The target is a curlin-associated protein from Pseudomonadota.

Target sequence: MKKFLLASAALTALIAASATGATAGNSASVYQKGWNNTGVYTQNGNANRGAIDTKGNANYSKAVQSGQWNYLYQQQLGNRNSALTDQYGKGNYAVTGQEGRNNSSATYQTGRNNTAGTAQIGSNHKATTDQWGSNNTAATIQVGNGQKANTVQTGHGNTSVVIQGGY

Starting binder sequence: DLVEDLFRAVKQFLSILRYLRKKKGSEKSIKNLIKSLKNAVKEFLEDNGGSDYFEELDKEFKEFEKELEE

Folding the sequences together gives this model.
């Protein structure tokens, strides 16, 4: 059985960088296996950490962190998956996992201590998560084919869970 | 199988959250997320014949909830 998110070398590197307790620079890891995968990772600020782990073909992954202590992890397994995470502020956490084909995910976090998780298994899923404020949490889980979700949170302490399954 | 795929997605999502949470200590919003996620997953799995899958996931939820009380 494939270990979707736990055995990745990129995730291990992200955990190790966090364990050093570094308060100075940024740290990013990009691991790509396969053909024609594109990964773009930009960090502006201090103590931002993240990893992109792509296996497969023609996947696109983009990560942008602006500020301090932001963490992200994007994992793609399959083909023609697209993932974008854009964090602005302090202490925001974002994880994205895509397994399959033609899945699209975009996560935008602005503010402090927001948490977002997106998991897409199957094909043709689309998820957008947009958090603005503090301590907002969102989870989006899509399985099957063609599930679409759009989550918008503004304010403090909001919680959202979206679970979709179907063909 | 939708039930099997959902089971795998939730299990992996929880595992990632537990790793990331241990590195930084903001707890209240994660407690709310875990409570809401548990309820939604339970309803989905029970409605789709996956009660046995939820029993397995409930062990993961309980373990994480215990960690959040620390």

All structures here are computer models, and the effects on binding are predictions drawn from them that have not been tested by experiment.

The first design changes the binder with A9R, and predicted affinity falls sharply. In the parent sequence, A9 lies in the first helix and rests against target I121. With arginine there, the model cannot place the binder reliably, so there are no new contacts to compare. A long, charged side chain probably has no room where a methyl group meets this hydrophobic residue. A9 stays.

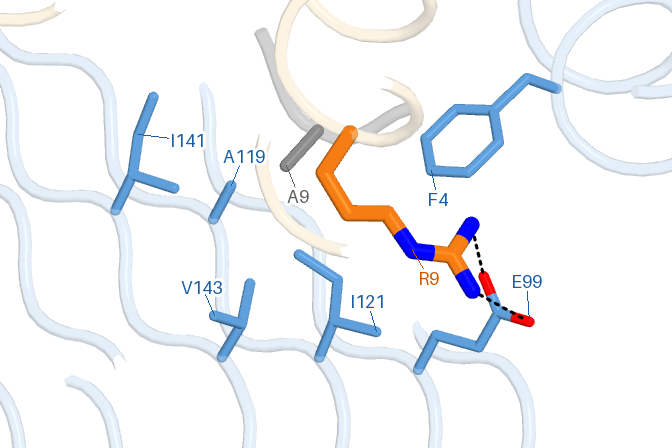
A9R is shown near target E99, A119, I121 and I141, with the old side chain in gray, the new one in orange and target residues in blue. In every panel, a dashed line is a polar contact in that particular model; the text counts only contacts that most of the models share.

F13W, also in the first helix, gives a predicted loss. The phenylalanine lies against target V95, G117 and A139, while tryptophan keeps G117 and A139 but loses V95. Small target residues can leave a shallow hollow for an aromatic ring, and the larger indole may fit this one less well. The change is dropped.

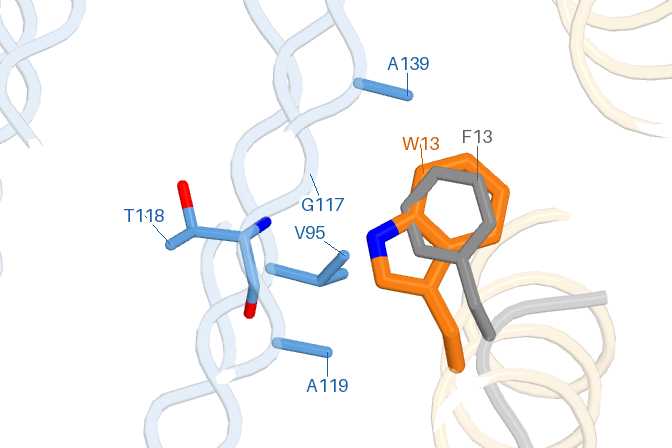
F13W is shown with target V95, G117, T118, A119 and A139.

With K23W, in the loop between the binder's helices, predicted affinity is essentially unchanged. The lysine touches target S18, whereas tryptophan lies against target R49, Y71 and Y93. Elsewhere, binder D5 gains a hydrogen bond to target Y167 but leaves I121, and binder F13 trades target V95 for T118. The gains and losses may simply cancel, and the parent sequence keeps K23.

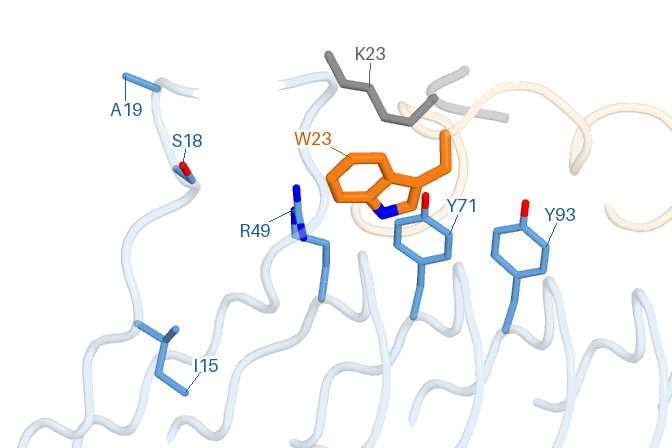
K23W is shown with target S18, R49, Y71 and Y93.

V41A, in the second helix, brings a predicted gain. Valine sits against target I163, which the alanine only grazes. Meanwhile, binder S36 meets target V161, and binder Q12 forms a hydrogen bond to the backbone of target F4. The reduced contact at position 41 does not itself explain the result, but a smaller side chain that favors helices may let the binder settle more comfortably. This design becomes the parent sequence.

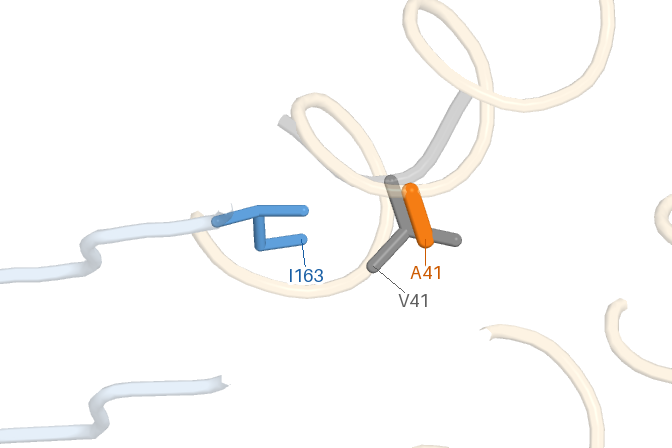
V41A is shown beside target I163.

Predicted affinity falls with D5F, near the start of the first helix. Both aspartate and phenylalanine contact target I121 and V143, so the ring finds no new partner, and binder Q12 loses its hydrogen bond to the target F4 backbone. Hydrophobic neighbors are apparently not enough to make a bulky hydrophobic residue useful here. D5 is retained.

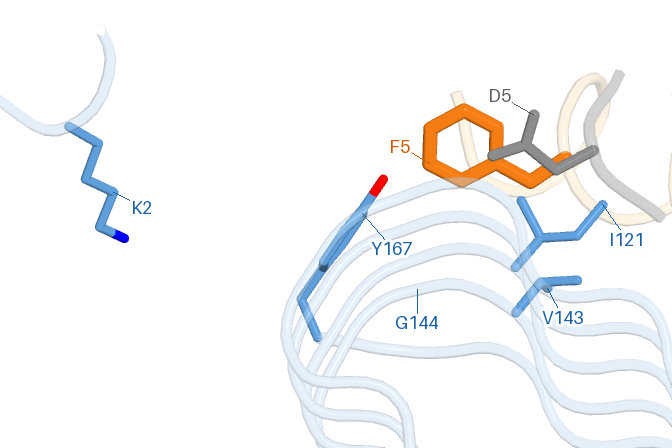
D5F is shown with target I121, V143 and Y167.

L6P causes a large predicted loss. Binder L6 lies against target V143 and I163, and the proline design has no dependable bound arrangement. Proline lacks the amide hydrogen needed for helical hydrogen bonding, so it probably distorts the first helix as well as removing the leucine's hydrophobic contact. The parent sequence is kept.

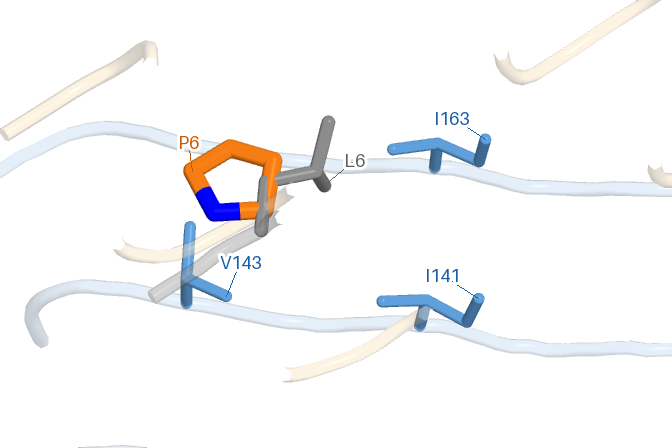
L6P is shown with target I141, V143 and I163.

Q12Y, midway along the first helix, raises predicted affinity substantially. Glutamine contacts target F4 and L5 and hydrogen-bonds to the F4 backbone. Tyrosine instead lies on the target's strands at G97 and I121, making hydrogen bonds to Q75 and the backbone of Q98. The binder shifts as a whole: its F13 reaches target T118 and A119, its D5 leaves target I121 and hydrogen-bonds to Y167, and its L2 leaves target V143 and G166.

Tyrosine seems well suited to this spot, since its ring can cover the surface left open by a glycine while its hydroxyl reaches polar partners. Y12 joins A41 in the parent sequence.

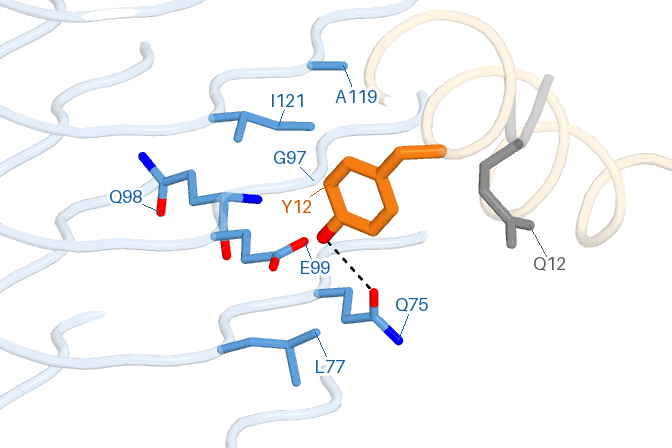
Q12Y is shown with target Q75, G97, Q98, E99 and I121.

Y19H, toward the end of the first helix, yields a predicted loss. In the current parent sequence, Y19 spreads over target G50, A51, L72 and Y73, whereas histidine touches Y71 and Y73. Despite some new contacts elsewhere, binder K24 leaves target W69, and binder G25 and S26 lose their backbone hydrogen bonds to target Y93. The smaller, more polar ring probably covers this patch less well and unsettles the adjoining loop. Y19 stays.

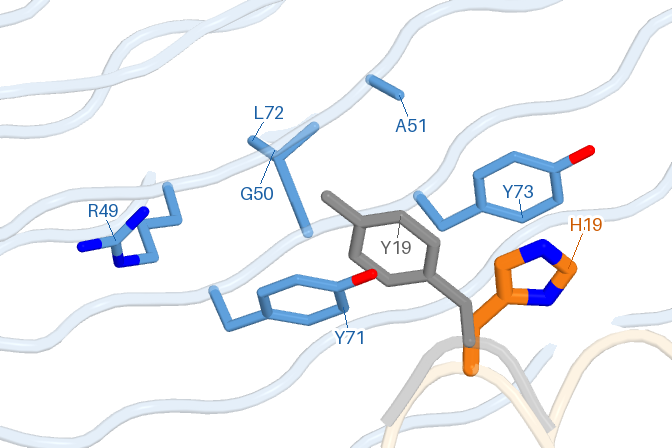
Y19H is shown with target G50, A51, Y71, L72 and Y73.

At the start of the second helix, S26V lowers predicted affinity. Both residues touch target Y93, but the backbone hydrogen bond to it is lost with valine. Binder Y19 also leaves target G50 and L72, and binder K24 leaves target W69, although a few other contacts form. The branched valine may alter the backbone where the loop becomes helix, a setting that often suits serine. The change is not kept.

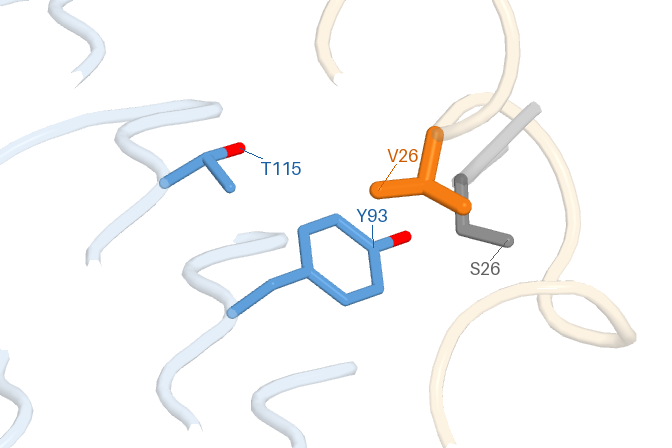
S26V is shown with target Y93 and T115.

The loop change K24E produces a predicted loss. Lysine lies against target W69 and makes backbone hydrogen bonds with target Y71 and Y93. Glutamate retains only the bond to Y93. A negatively charged side chain is plausibly a poorer partner for this aromatic patch, and nothing replaces the contacts that disappear. K24 remains.

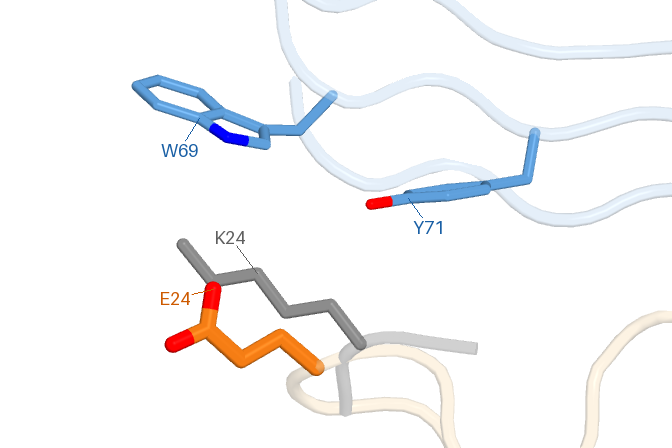
K24E is shown with target W69 and Y71.

Predicted affinity drops steeply with L20V, late in the first helix. Leucine reaches both target Y93 and V95, while the shorter valine reaches only Y93. The binder moves, and its Y12 loses both the contact with target I121 and the hydrogen bond to the Q98 backbone. Binder I16 leaves target T96, and new contacts from binder L2, D5 and L6 do not compensate. Leucine's shape appears to help hold the whole helix in position, and it is retained.

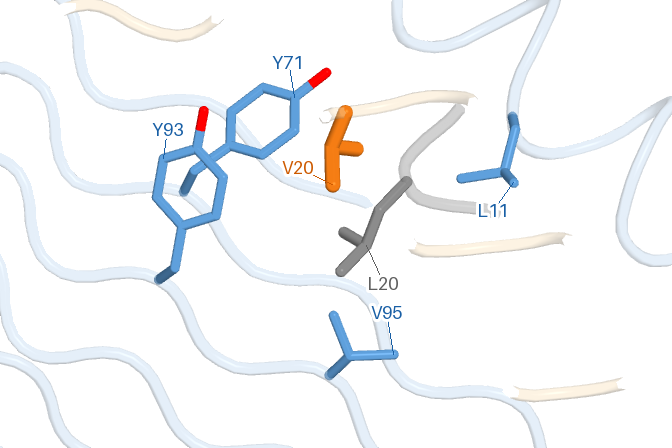
L20V is shown with target Y71, Y93 and V95.

K24P leaves predicted affinity about level. Like glutamate, proline gives up the lysine's contact with target W69 and the backbone hydrogen bond to Y71, while preserving the bond to Y93. Its ring, however, rests against target Y71. That contact, or a stiffer loop, may offset the losses, which suggests that a positive charge is not essential here. With no advantage from the change, the parent sequence keeps K24.

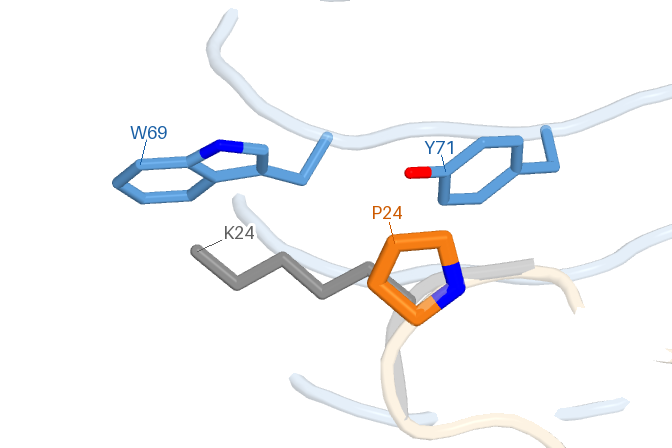
K24P is shown with target W69 and Y71.

For L37M, in the second helix, the result is a predicted loss. Leucine and methionine both contact target I141, and the one difference elsewhere is that binder S26 loses its backbone hydrogen bond to target Y93. The local contacts do not explain the outcome, though the more flexible methionine may support the helix less firmly. L37 stays.

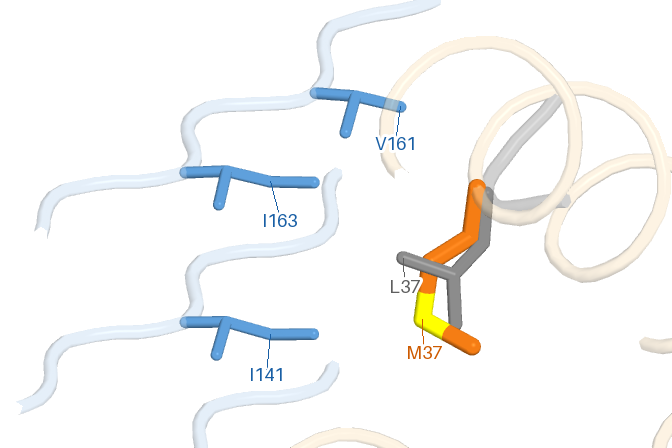
L37M is shown with target I141, V161 and I163.

Predicted affinity rises with S29N, early in the second helix. Serine only brushes target Y93, N113 and T115. Asparagine sits against Y93 and T115 and forms hydrogen bonds with T115 and with both the side chain and the backbone of N113. Its extra length, and an amide that can both donate and accept hydrogen bonds, seem to suit this polar edge of the site. The parent sequence now carries Y12, N29 and A41.

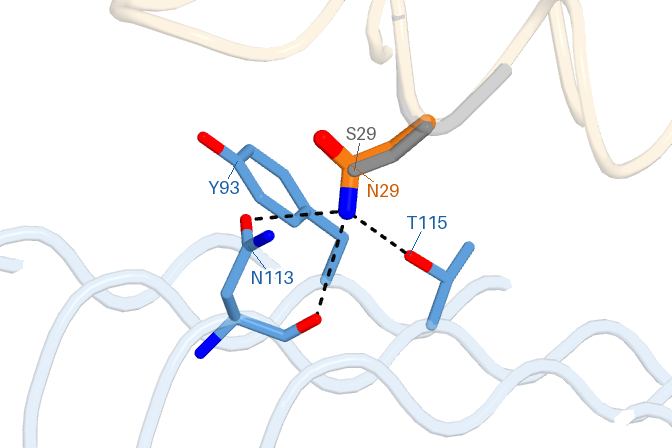
S29N is shown with target Y93, N113 and T115.

L20M leads to a large predicted loss. Methionine keeps the leucine's contacts with target Y93 and V95 and adds Y71, and binder A40 meets target I163. However, binder I16 leaves target T96, and binder Y19 leaves target G50 and A51. Since both a shorter and a longer hydrophobic side chain disturb other contacts along the helix, position 20 probably depends on shape more than on hydrophobicity alone. The change is discarded.

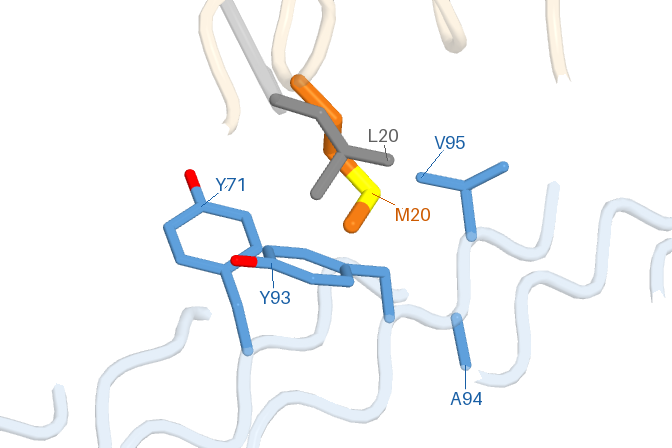
L20M is shown with target Y71, Y93, A94 and V95.

With Y12T, predicted affinity falls a long way. Tyrosine contacts target G97, E99 and I121 and hydrogen-bonds to Q75 and the Q98 backbone, whereas threonine makes no lasting contact with the target. The binder shifts, undoing several effects of Q12Y: its F13 leaves target T118 and A119, and its D5 loses the bond to target Y167. A hydroxyl alone seems insufficient without the ring's reach and surface. Y12 is kept.

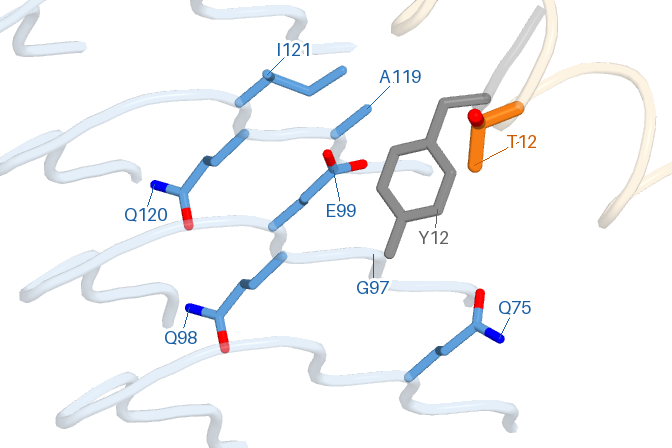
Y12T is shown with target Q75, G97, Q98, E99 and I121.

V10P, within the first helix, results in a large predicted loss. Neither valine nor proline does more than graze target I141. Yet some way off, binder K24 loses target W69 and its backbone hydrogen bond to Y71, and binder N29 leaves target Y93, while a few new contacts appear. As at position 6, the likely cause is distortion of the helix, which can matter even where the side chain contributes little. V10 remains.

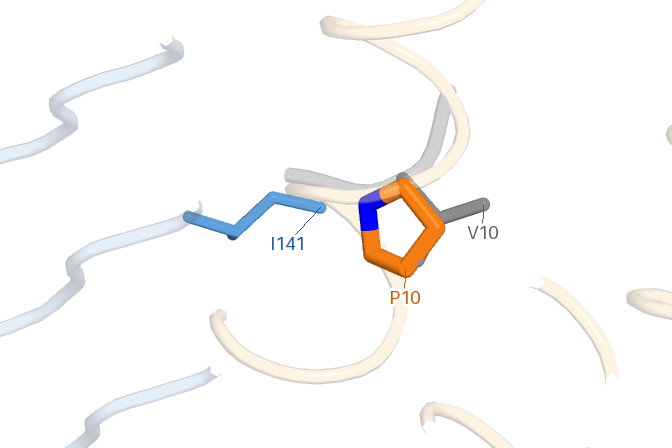
V10P is shown beside target I141.

L33M, in the second helix, makes no appreciable difference to predicted affinity. Leucine contacts target T137, and methionine extends this to T115, A116 and A139. The wider reach brings no evident benefit, perhaps because ordering a flexible side chain costs about as much as the contacts return. The parent sequence keeps L33.

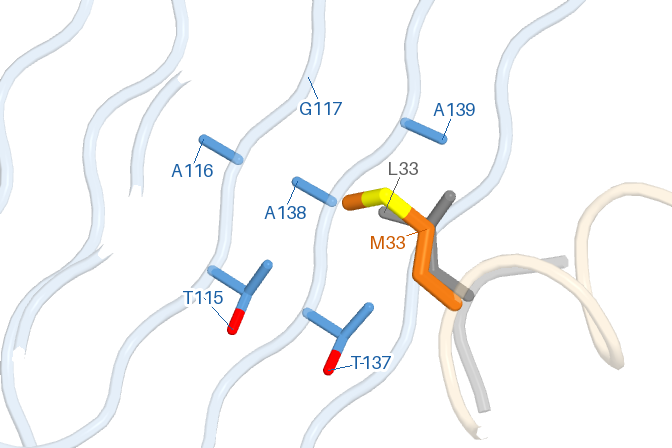
L33M is shown with target T115, A116, T137 and A139.

The best design overall combines Q12Y, S29N and V41A. Its interface is modeled with confidence, and its predicted affinity is far above that of the starting binder.

Final binder sequence: DLVEDLFRAVKYFLSILRYLRKKKGSEKNIKNLIKSLKNAAKEFLEDNGGSDYFEELDKEFKEFEKELEE

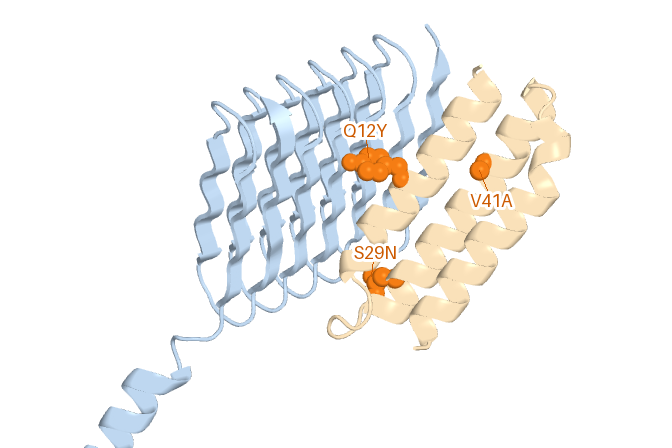
The whole final complex is shown with the target in pale blue, the binder in pale orange and the side chains that differ from the start as orange spheres.

For this target, the predictions favor a binder that lays an unbroken first helix across the strands, with side chains matched closely to their surface. Position 12 does best with tyrosine, which covers target G97 and I121 and hydrogen-bonds to Q75 and Q98. Around it, the models prefer a small alanine at 9 against target I121, phenylalanine at 13 over target G117 and A139, tyrosine at 19 over target G50, A51 and Y73, and leucine at 20 against target Y93 and V95. Binder I16 and the salt bridge from binder R8 to target E99 also belong to this interface, although neither position is varied.

In the loop and second helix, the predictions favor lysine or proline at 24 near the target's aromatic residues, serine at 26 beside target Y93, and asparagine at 29 to hydrogen-bond with target N113 and T115. Leucine is preferred at 37 and alanine at 41, while 23 tolerates tryptophan and 33 tolerates methionine.

The models argue against proline within the first helix, bulkier residues at 5, 9 or 13, smaller ones at 12 or 19, glutamate at 24, and even conservative replacements of L20. Touching more target residues does not by itself raise predicted affinity, and the favored changes are those that also let the rest of the binder sit well.